Engineer: The target is a papain-like cysteine peptidase from Bacilli.

Target sequence: MNKYKNVISLGFFCSTALELKKIGLRDSSGPFDWIISDFKGIIDCIDNGFEDILKYGNMSQYKETPNYYVDTIYNFHFYHDFSRYDALSDQLPNVKDKYVRRIKRFYEKIKEPTLFIRYIKNQEEIIYIENNYEGIMSIIKKYNESNDLILISNDNIISNSLHTFRVQKDEGDSVARNFLDKNIELKNFLCSDIYDKDKRSANLQVNDKNKQFQSYLGKFFSKIKRKLKSPYVHNSTWKETM

Starting minibinder: DEDELREEIASVRDRFENGELSAEEAAAQLDRLLNEAQKSEGFSFGVIDDIYFALDHVEEEAEAQQ

Modelled complex:
């Protein structure tokens, strides 16, 4: 019998979800996987049932950056989901439909024993958690008494009362992108029998099937004369929010 | 070049959305781009993230269409 049915990223950024995928703990995108977030916003959002998420009137463009929008209710930064070539109002319904599916799946999962993982954004965030720990845990355990939270932090973040799995930032960066390589205790814990081995193997097999498919079709379509600019925002833009 | 790779990623996503590529074809092309980008030391983690996002997008949309 495994301790957790699910392991779910609470951010603060996409590498938390990607590291879980690498070791077979993630079977689908969650609602927090592809955003930049503050933990207070995450906790408020979960407690509020994602009320008012992705409403047009609550979406604001971030600092004139194309395709970078902020949900001002929860301060969630959406920098992957939106294209620069379409108006926000035209693309928002499809993006919201995607998130509605993720949110439904999220609440189904957290009713079963779930390990939540948060990569701590900055010192202000660890202080928030210290001051609000009992309330945070009450919200998390509301959905199942067996739900737990673990924290990952850069080496320079200091806490007197909270345990964190400490990681050294990548050289020239503000985060440790491949953080499982930076903390062997964390990696061993997440790779242990806390999670069903058959589910882990199935999740890893899906990743391998994608790598096994090969196609020569890309060369057939390379004759396009005019190139469009990428619709995506450079990830370095969100780092100024740290 | 990183701008060229981002354009290729966007092209694969557009062709998938337009029905020109199946989910399997799009995933295979994105996996090839991911493998090539990971072998190079010149690409930012941002473009690697964009490829992973596109892979998840393709998989999620294919499941929603079933």
């Amino acid at each position: 019998m495994n301790k957790y049915k699910n392991v779910i990223s609470l951010g603060f950024f996409c590498s938390t979800a990607l590291e879980l995928k690498k070791i077979g703990l993630r079977d689908s995108s969650g609602p927090f996987d592809w955003i930049i977030s503050d933990f207070k916003g995450i906790i408020d959002c979960i407690d509020n049932g994602f009320e008012d998420i992705l409403k047009y009137g609550n979406m604001s463009q971030y600092k004139e950056t194309p395709n970078y929008y902020v949900d001002t209710i929860y301060n969630f930064h959406f920098y992957h989901d939106f294209s620069r070539y379409d108006a926000l109002s035209d693309q928002l319904p499809n993006v919201k439909d995607k998130y509605v599916r993720r949110i439904k799946r999220f609440y189904e999962k957290i009713k079963e024993p779930t390990l939540f993982i948060r990569y701590i954004k900055n010192q202000e965030e660890i202080i928030y958690i210290e001051n609000n720990y009992e309330g945070i845990m009450s919200i998390i355990k509301k959905y199942n008494e067996s739900n737990d939270l673990i924290l990952i932090s850069n080496d320079n973040i200091i806490s007197n009362s909270l345990h964190t799995f400490r990681v050294q930032k990548d050289e020239g960066d503000s985060v440790a992108r491949n953080f499982l390589d930076k903390n062997i205790e964390l990696k061993n814990f997440l790779c242990s029998d806390i999670y069903d081995k058959d589910k882990r193997s199935a999740n890893l097999q899906v990743n391998d099937k994608n790598k096994q498919f090969q196609s020569y079709l890309g060369k057939f379509f390379s004759k396009i004369k005019r190139k469009l600019k990428s619709p995506y925002v450079h990830n370095s833009t969100w780092k100024e929010t740290m | 070049d990183e701008d060229e790779l981002r354009e290729e990623i966007a092209s694969v996503r557009d062709r998938f959305e337009n029905g020109e590529l199946s989910a399997e074809e799009a995933a295979a092309q994105l996996d090839r781009l991911l493998n090539e980008a990971q072998k190079s030391e010149g690409f930012s983690f941002g473009v690697i993230d964009d490829i992973y996002f596109a892979l998840d997008h393709v998989e999620e949309e294919a499941e929603a269409q079933q």

Analyst: Every structure here is computed, and each verdict on binding comes from a predicted interface score rather than a measurement.

Engineer: What does Asp31Gln do in the binder's second helix?

Analyst: It gives a better predicted binder, which becomes the parent. Aspartate lies against target Asn210 and Lys211, hydrogen-bonding to the lysine's backbone. Glutamine loses that bond but also reaches Gln214, so its extra length may help.

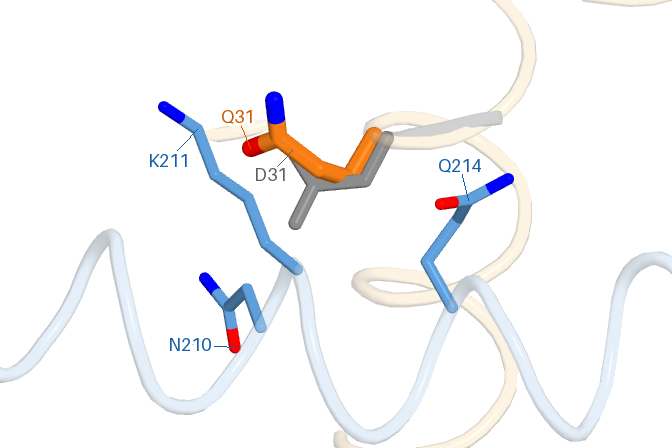
Asp31Gln beside Asn210, Lys211 and Gln214, with the old side chain gray, the new one orange and target residues blue. Here and below, any dashes link polar atoms that lie close in one sampled model; the text counts only contacts that most of the models share.

Engineer: And Ala27Val, a turn earlier?

Analyst: It scores level with the parent and is dropped. Alanine only grazes target Asn210, and valine finds no lasting contact for its added bulk.

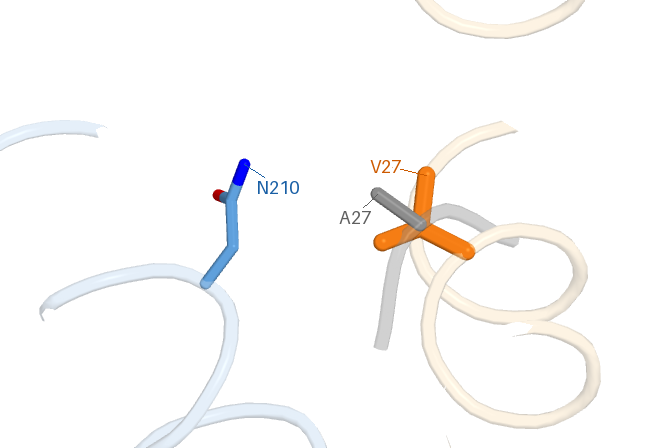
Ala27Val near target Asn210.

Engineer: What about Asp56Glu in the third helix?

Analyst: It ranks better and is kept. Both acids form salt bridges with target Lys21 and Arg26, hydrogen-bond to Ser29 and rest against Trp34, although glutamate loses a hydrogen bond to Trp34. The binder shifts, gaining hydrogen bonds from its Arg13 to the target's His80 backbone and from its His57 to target Lys98. The benefit may lie in that repositioning.

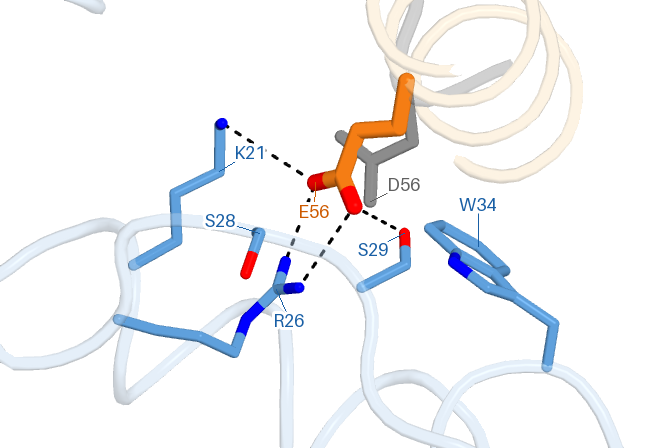
Asp56Glu among target Lys21, Arg26, Ser29 and Trp34.

Engineer: How do Arg6Met and Arg13Glu in the first helix fare with Gln29Ser in the second?

Analyst: The mutant scores far below the parent, and its placement is unreliable. In the parent, Arg6 touches target His234, Arg13 engages His80 and Tyr232, and Gln29 is peripheral. Glutamate cannot donate arginine's backbone hydrogen bond, a plausible cost, but the three effects cannot be separated.

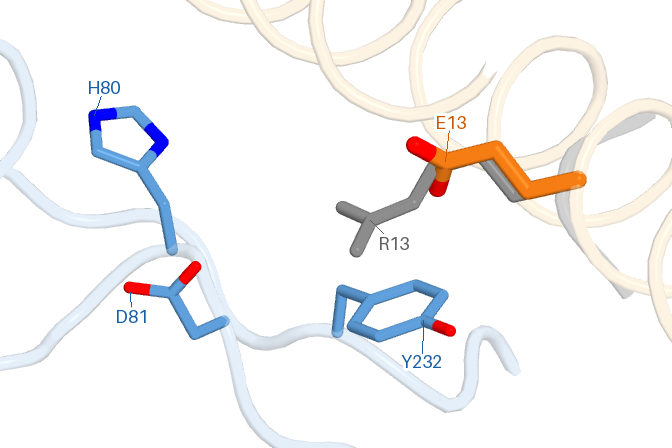
Arg13Glu laid onto the parent's pose, near target His80, Asp81 and Tyr232.

Engineer: What about Glu7Lys and Arg15Met in the first helix, plus Glu56Tyr?

Analyst: The predicted effect is strongly negative, leaving no trustworthy binding mode. Binder Glu7 and Arg15 contribute little contact, whereas Glu56 pairs with target Lys21 and Arg26. Replacing that charge with a bulky ring is the likeliest cause, though it is not isolated.

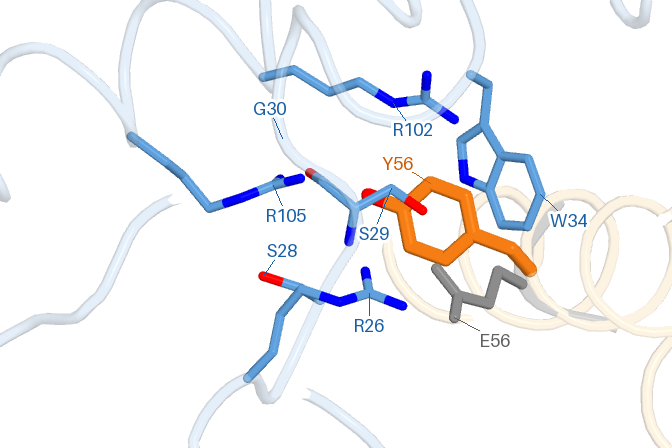
Glu56Tyr laid onto the parent's pose, near target Arg26, Ser29 and Trp34.

Engineer: And Asp49Glu in the third helix?

Analyst: It is superior by the score and becomes the parent. Either acid sits against target Cys14 and forms a salt bridge with Arg177. Glutamate may reach more comfortably, but the unchanged contacts do not explain the gain.

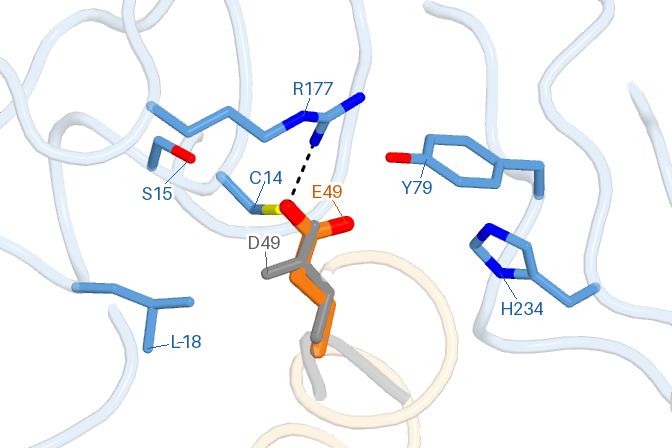
Asp49Glu near target Cys14 and Arg177.

Engineer: What does Gly46Met do, a turn earlier?

Analyst: The predicted effect is neutral, so glycine stays. Where glycine skims target His234, methionine lies against both His234 and Trp238. More contact does not automatically improve the score.

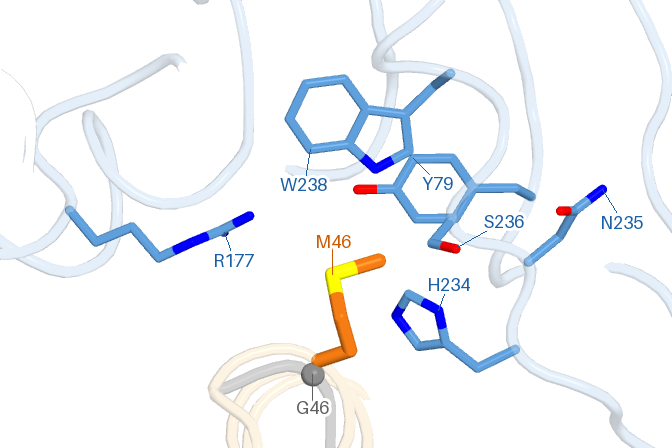
Gly46Met beside target His234 and Trp238.

Engineer: What happens with Arg6Tyr and Ala10Tyr in the first helix and Glu60Asp in the third?

Analyst: This mutant scores above the parent, and all three mutations carry forward. Arg6 hardly reaches target His234, while Tyr6 rests on it and hydrogen-bonds to it. Ala10 touches Ser230 and Pro231, whereas Tyr10 spreads across the target loop at Ser230, Tyr232, Val233 and His234, bonding to the His234 backbone. Asp60 loses packing against Lys98 and Arg102 but adds Arg101 to its salt bridges with Arg102 and Arg105. Broader loop coverage and charge pairing could both help, and the binder also shifts.

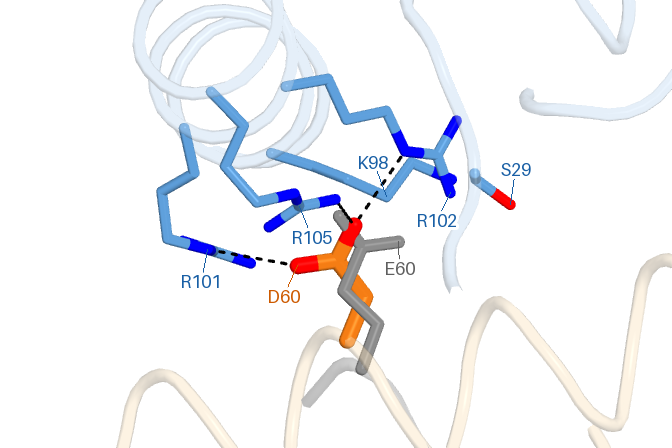
Glu60Asp facing target Arg101, Arg102 and Arg105.

Engineer: How about Glu7Gln, Tyr10Ala and Arg13Lys, all in the first helix?

Analyst: That is a poorer predicted binder. Gln7 gains contacts with target Leu228 and Ser230, but Ala10 touches only Pro231, and Lys13 scarcely reaches His80 or Tyr232. The losses at binder positions 10 and 13 probably outweigh the gain.

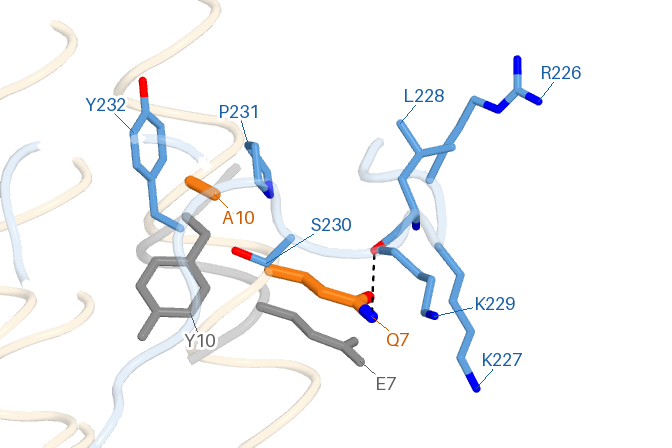
Tyr10Ala and Glu7Gln along target Leu228, Ser230, Pro231 and Tyr232.

Engineer: And Arg13Leu alone?

Analyst: It ranks worse. Leucine can neither bond to the target's His80 backbone nor maintain contact with Tyr232. The binder moves, and its Tyr10 lets go of target His234. This suggests arginine's reach and hydrogen-bonding tip help position the first helix.

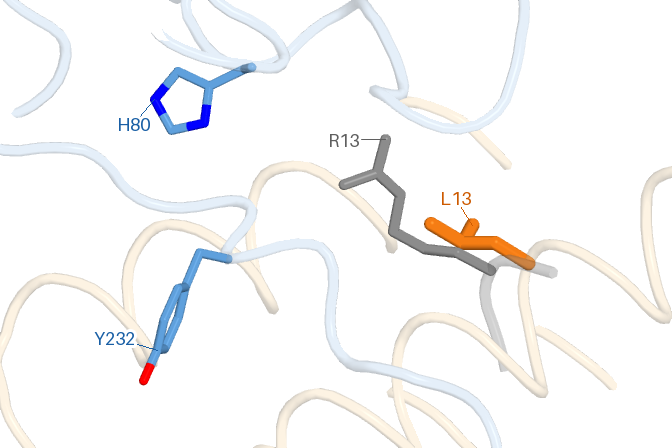
Arg13Leu near target His80 and Tyr232.

Engineer: What about Arg15Ala in the first helix, with Gly46Lys and Asp60Ser in the third?

Analyst: The mutant is inferior by the score. Binder position 15 has little contact to lose. Lys46 touches target His234 and Ser236 but brings positive charge near Lys239. Ser60 hydrogen-bonds to Arg101 and Arg102 but gives up aspartate's salt bridges. Either of those charge changes could be responsible.

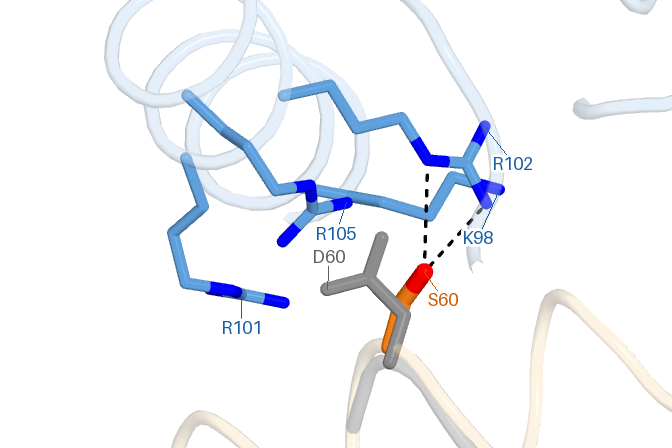
Asp60Ser near target Lys98, Arg101, Arg102 and Arg105.

Engineer: Does Phe45Tyr, in the third helix, change anything?

Analyst: It ranks about even and is not kept. The ring still lies against target Arg177 but leaves Asn178, and the added hydroxyl makes no hydrogen bond to the target.

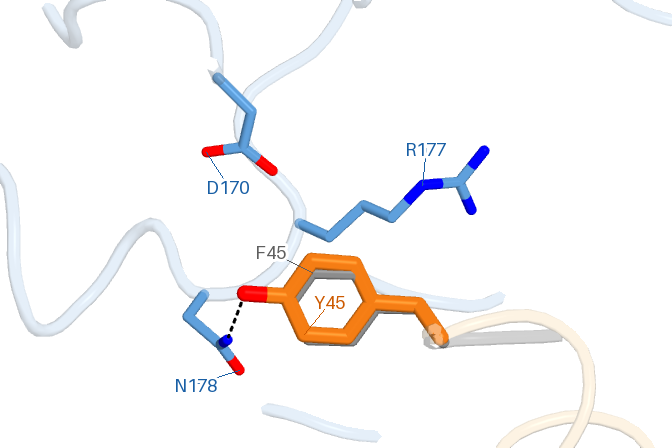
Phe45Tyr beside target Arg177 and Asn178.

Engineer: And Phe53His, further along that helix?

Analyst: It scores below the parent. Phenylalanine nestles against target Trp34, His80 and Asp81. Histidine keeps the first two contacts and hydrogen-bonds to Asp81, but the binder shifts and its Asp60 loses the salt bridge to target Arg101. This site seems to prefer the larger, nonpolar ring.

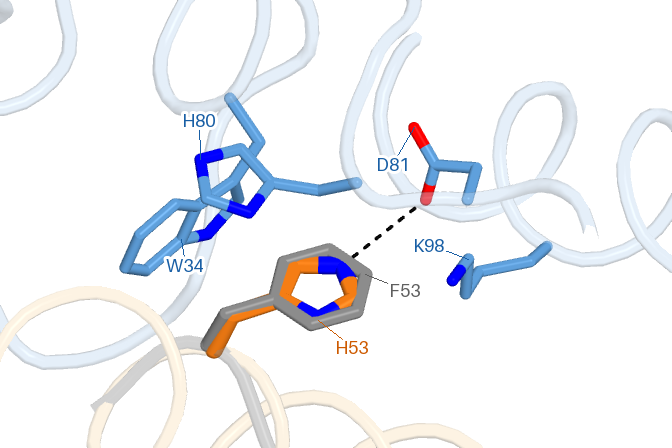
Phe53His among target Trp34, His80 and Asp81.

Engineer: What about its neighbor, Tyr52Arg?

Analyst: The score is essentially unchanged, so tyrosine stays. Arginine preserves contact with target Leu18 and Trp34 but puts like charge beside Lys21, which tyrosine rests against. Binder Glu49 trades its salt bridge with target Arg177 for a hydrogen bond to Tyr79. Gains and losses may cancel.

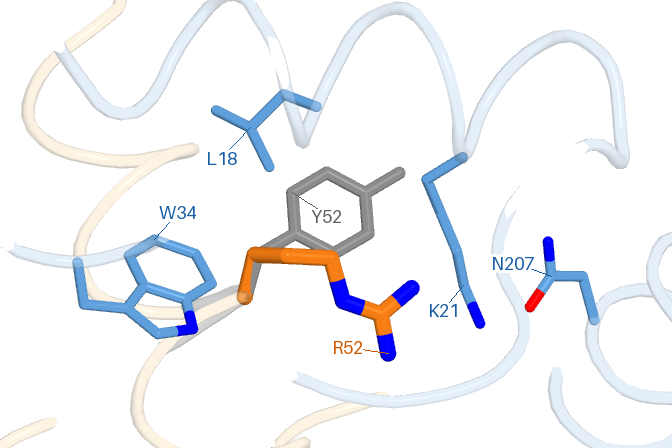
Tyr52Arg near target Leu18, Lys21 and Trp34.

Engineer: And Tyr6Gln, back in the first helix?

Analyst: It ties with the parent and is set aside. Glutamine loses the hydrogen bond and most contact with target His234, so Tyr6 appears dispensable. The earlier triple mutant's gain probably owes more to Tyr10, Asp60 or both.

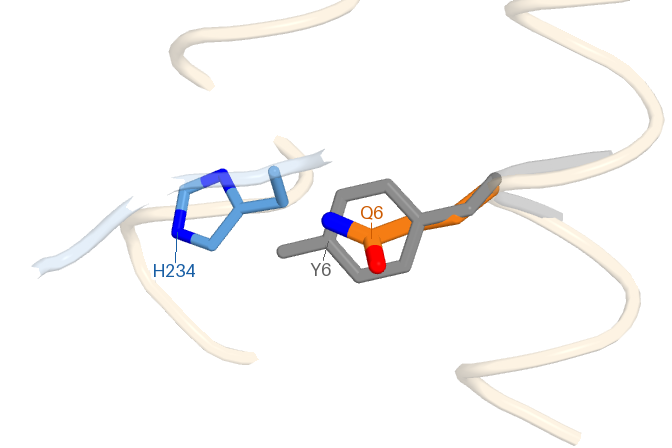
Tyr6Gln beside target His234.

Engineer: What about Glu4Lys in the first helix, with Glu56Asp and Ala64Thr in the third?

Analyst: The predicted effect is negative. Binder position 4 has no stable target contact either way, and Thr64 touches target Arg101 as alanine does. Asp56 retains the salt bridges, but the binder shifts and its Tyr6 and Tyr10 lose contacts with the target loop. That fits the earlier preference for glutamate at 56, without isolating it.

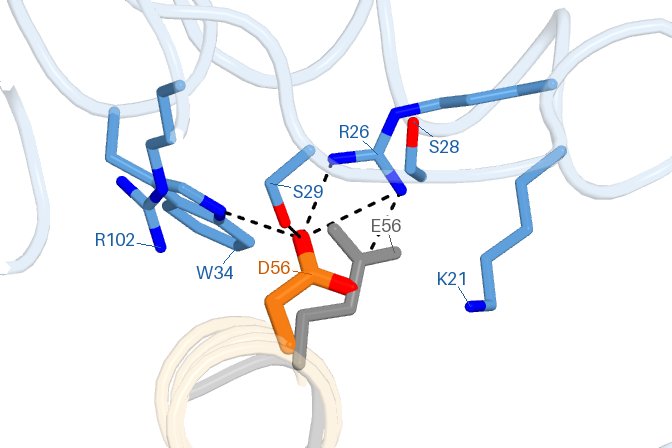
Glu56Asp among target Lys21, Arg26, Ser29 and Trp34.

Engineer: Which design is best overall?

Analyst: The one carrying Arg6Tyr, Ala10Tyr, Asp31Gln, Asp49Glu, Asp56Glu and Glu60Asp. It is a far better predicted binder than the start, with a confidently modelled interface.

Final sequence: DEDELYEEIYSVRDRFENGELSAEEAAAQLQRLLNEAQKSEGFSFGVIEDIYFALEHVEDEAEAQQ

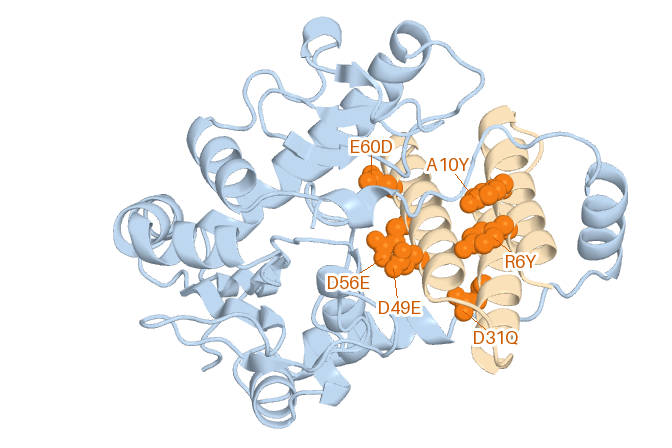
The final complex, with the target pale blue, the binder pale orange and side chains that differ from the start as orange spheres.

Engineer: What does this target want from a binder?

Analyst: The predictions favor a third helix that presents acids to basic target residues: Glu49 to Arg177, Glu56 to Lys21 and Arg26, and Asp60 to Arg101, Arg102 and Arg105. Length matters, with glutamate preferred at 49 and 56. Between them, they favor nonpolar Phe53 against target Trp34 and His80.

In the first helix, they favor Arg13 reaching the target's His80 backbone and, with less direct evidence, Tyr10 covering the Ser230 to His234 loop. In the second, glutamine beats aspartate at 31. Binder positions 6, 27, 45, 46 and 52 tolerate the single mutations tried, without gain.

The predictions argue against leucine at 13 and histidine at 53. Mutants that remove the acid at 56 or 60, or shrink Tyr10, also score lower, though each carries other mutations too.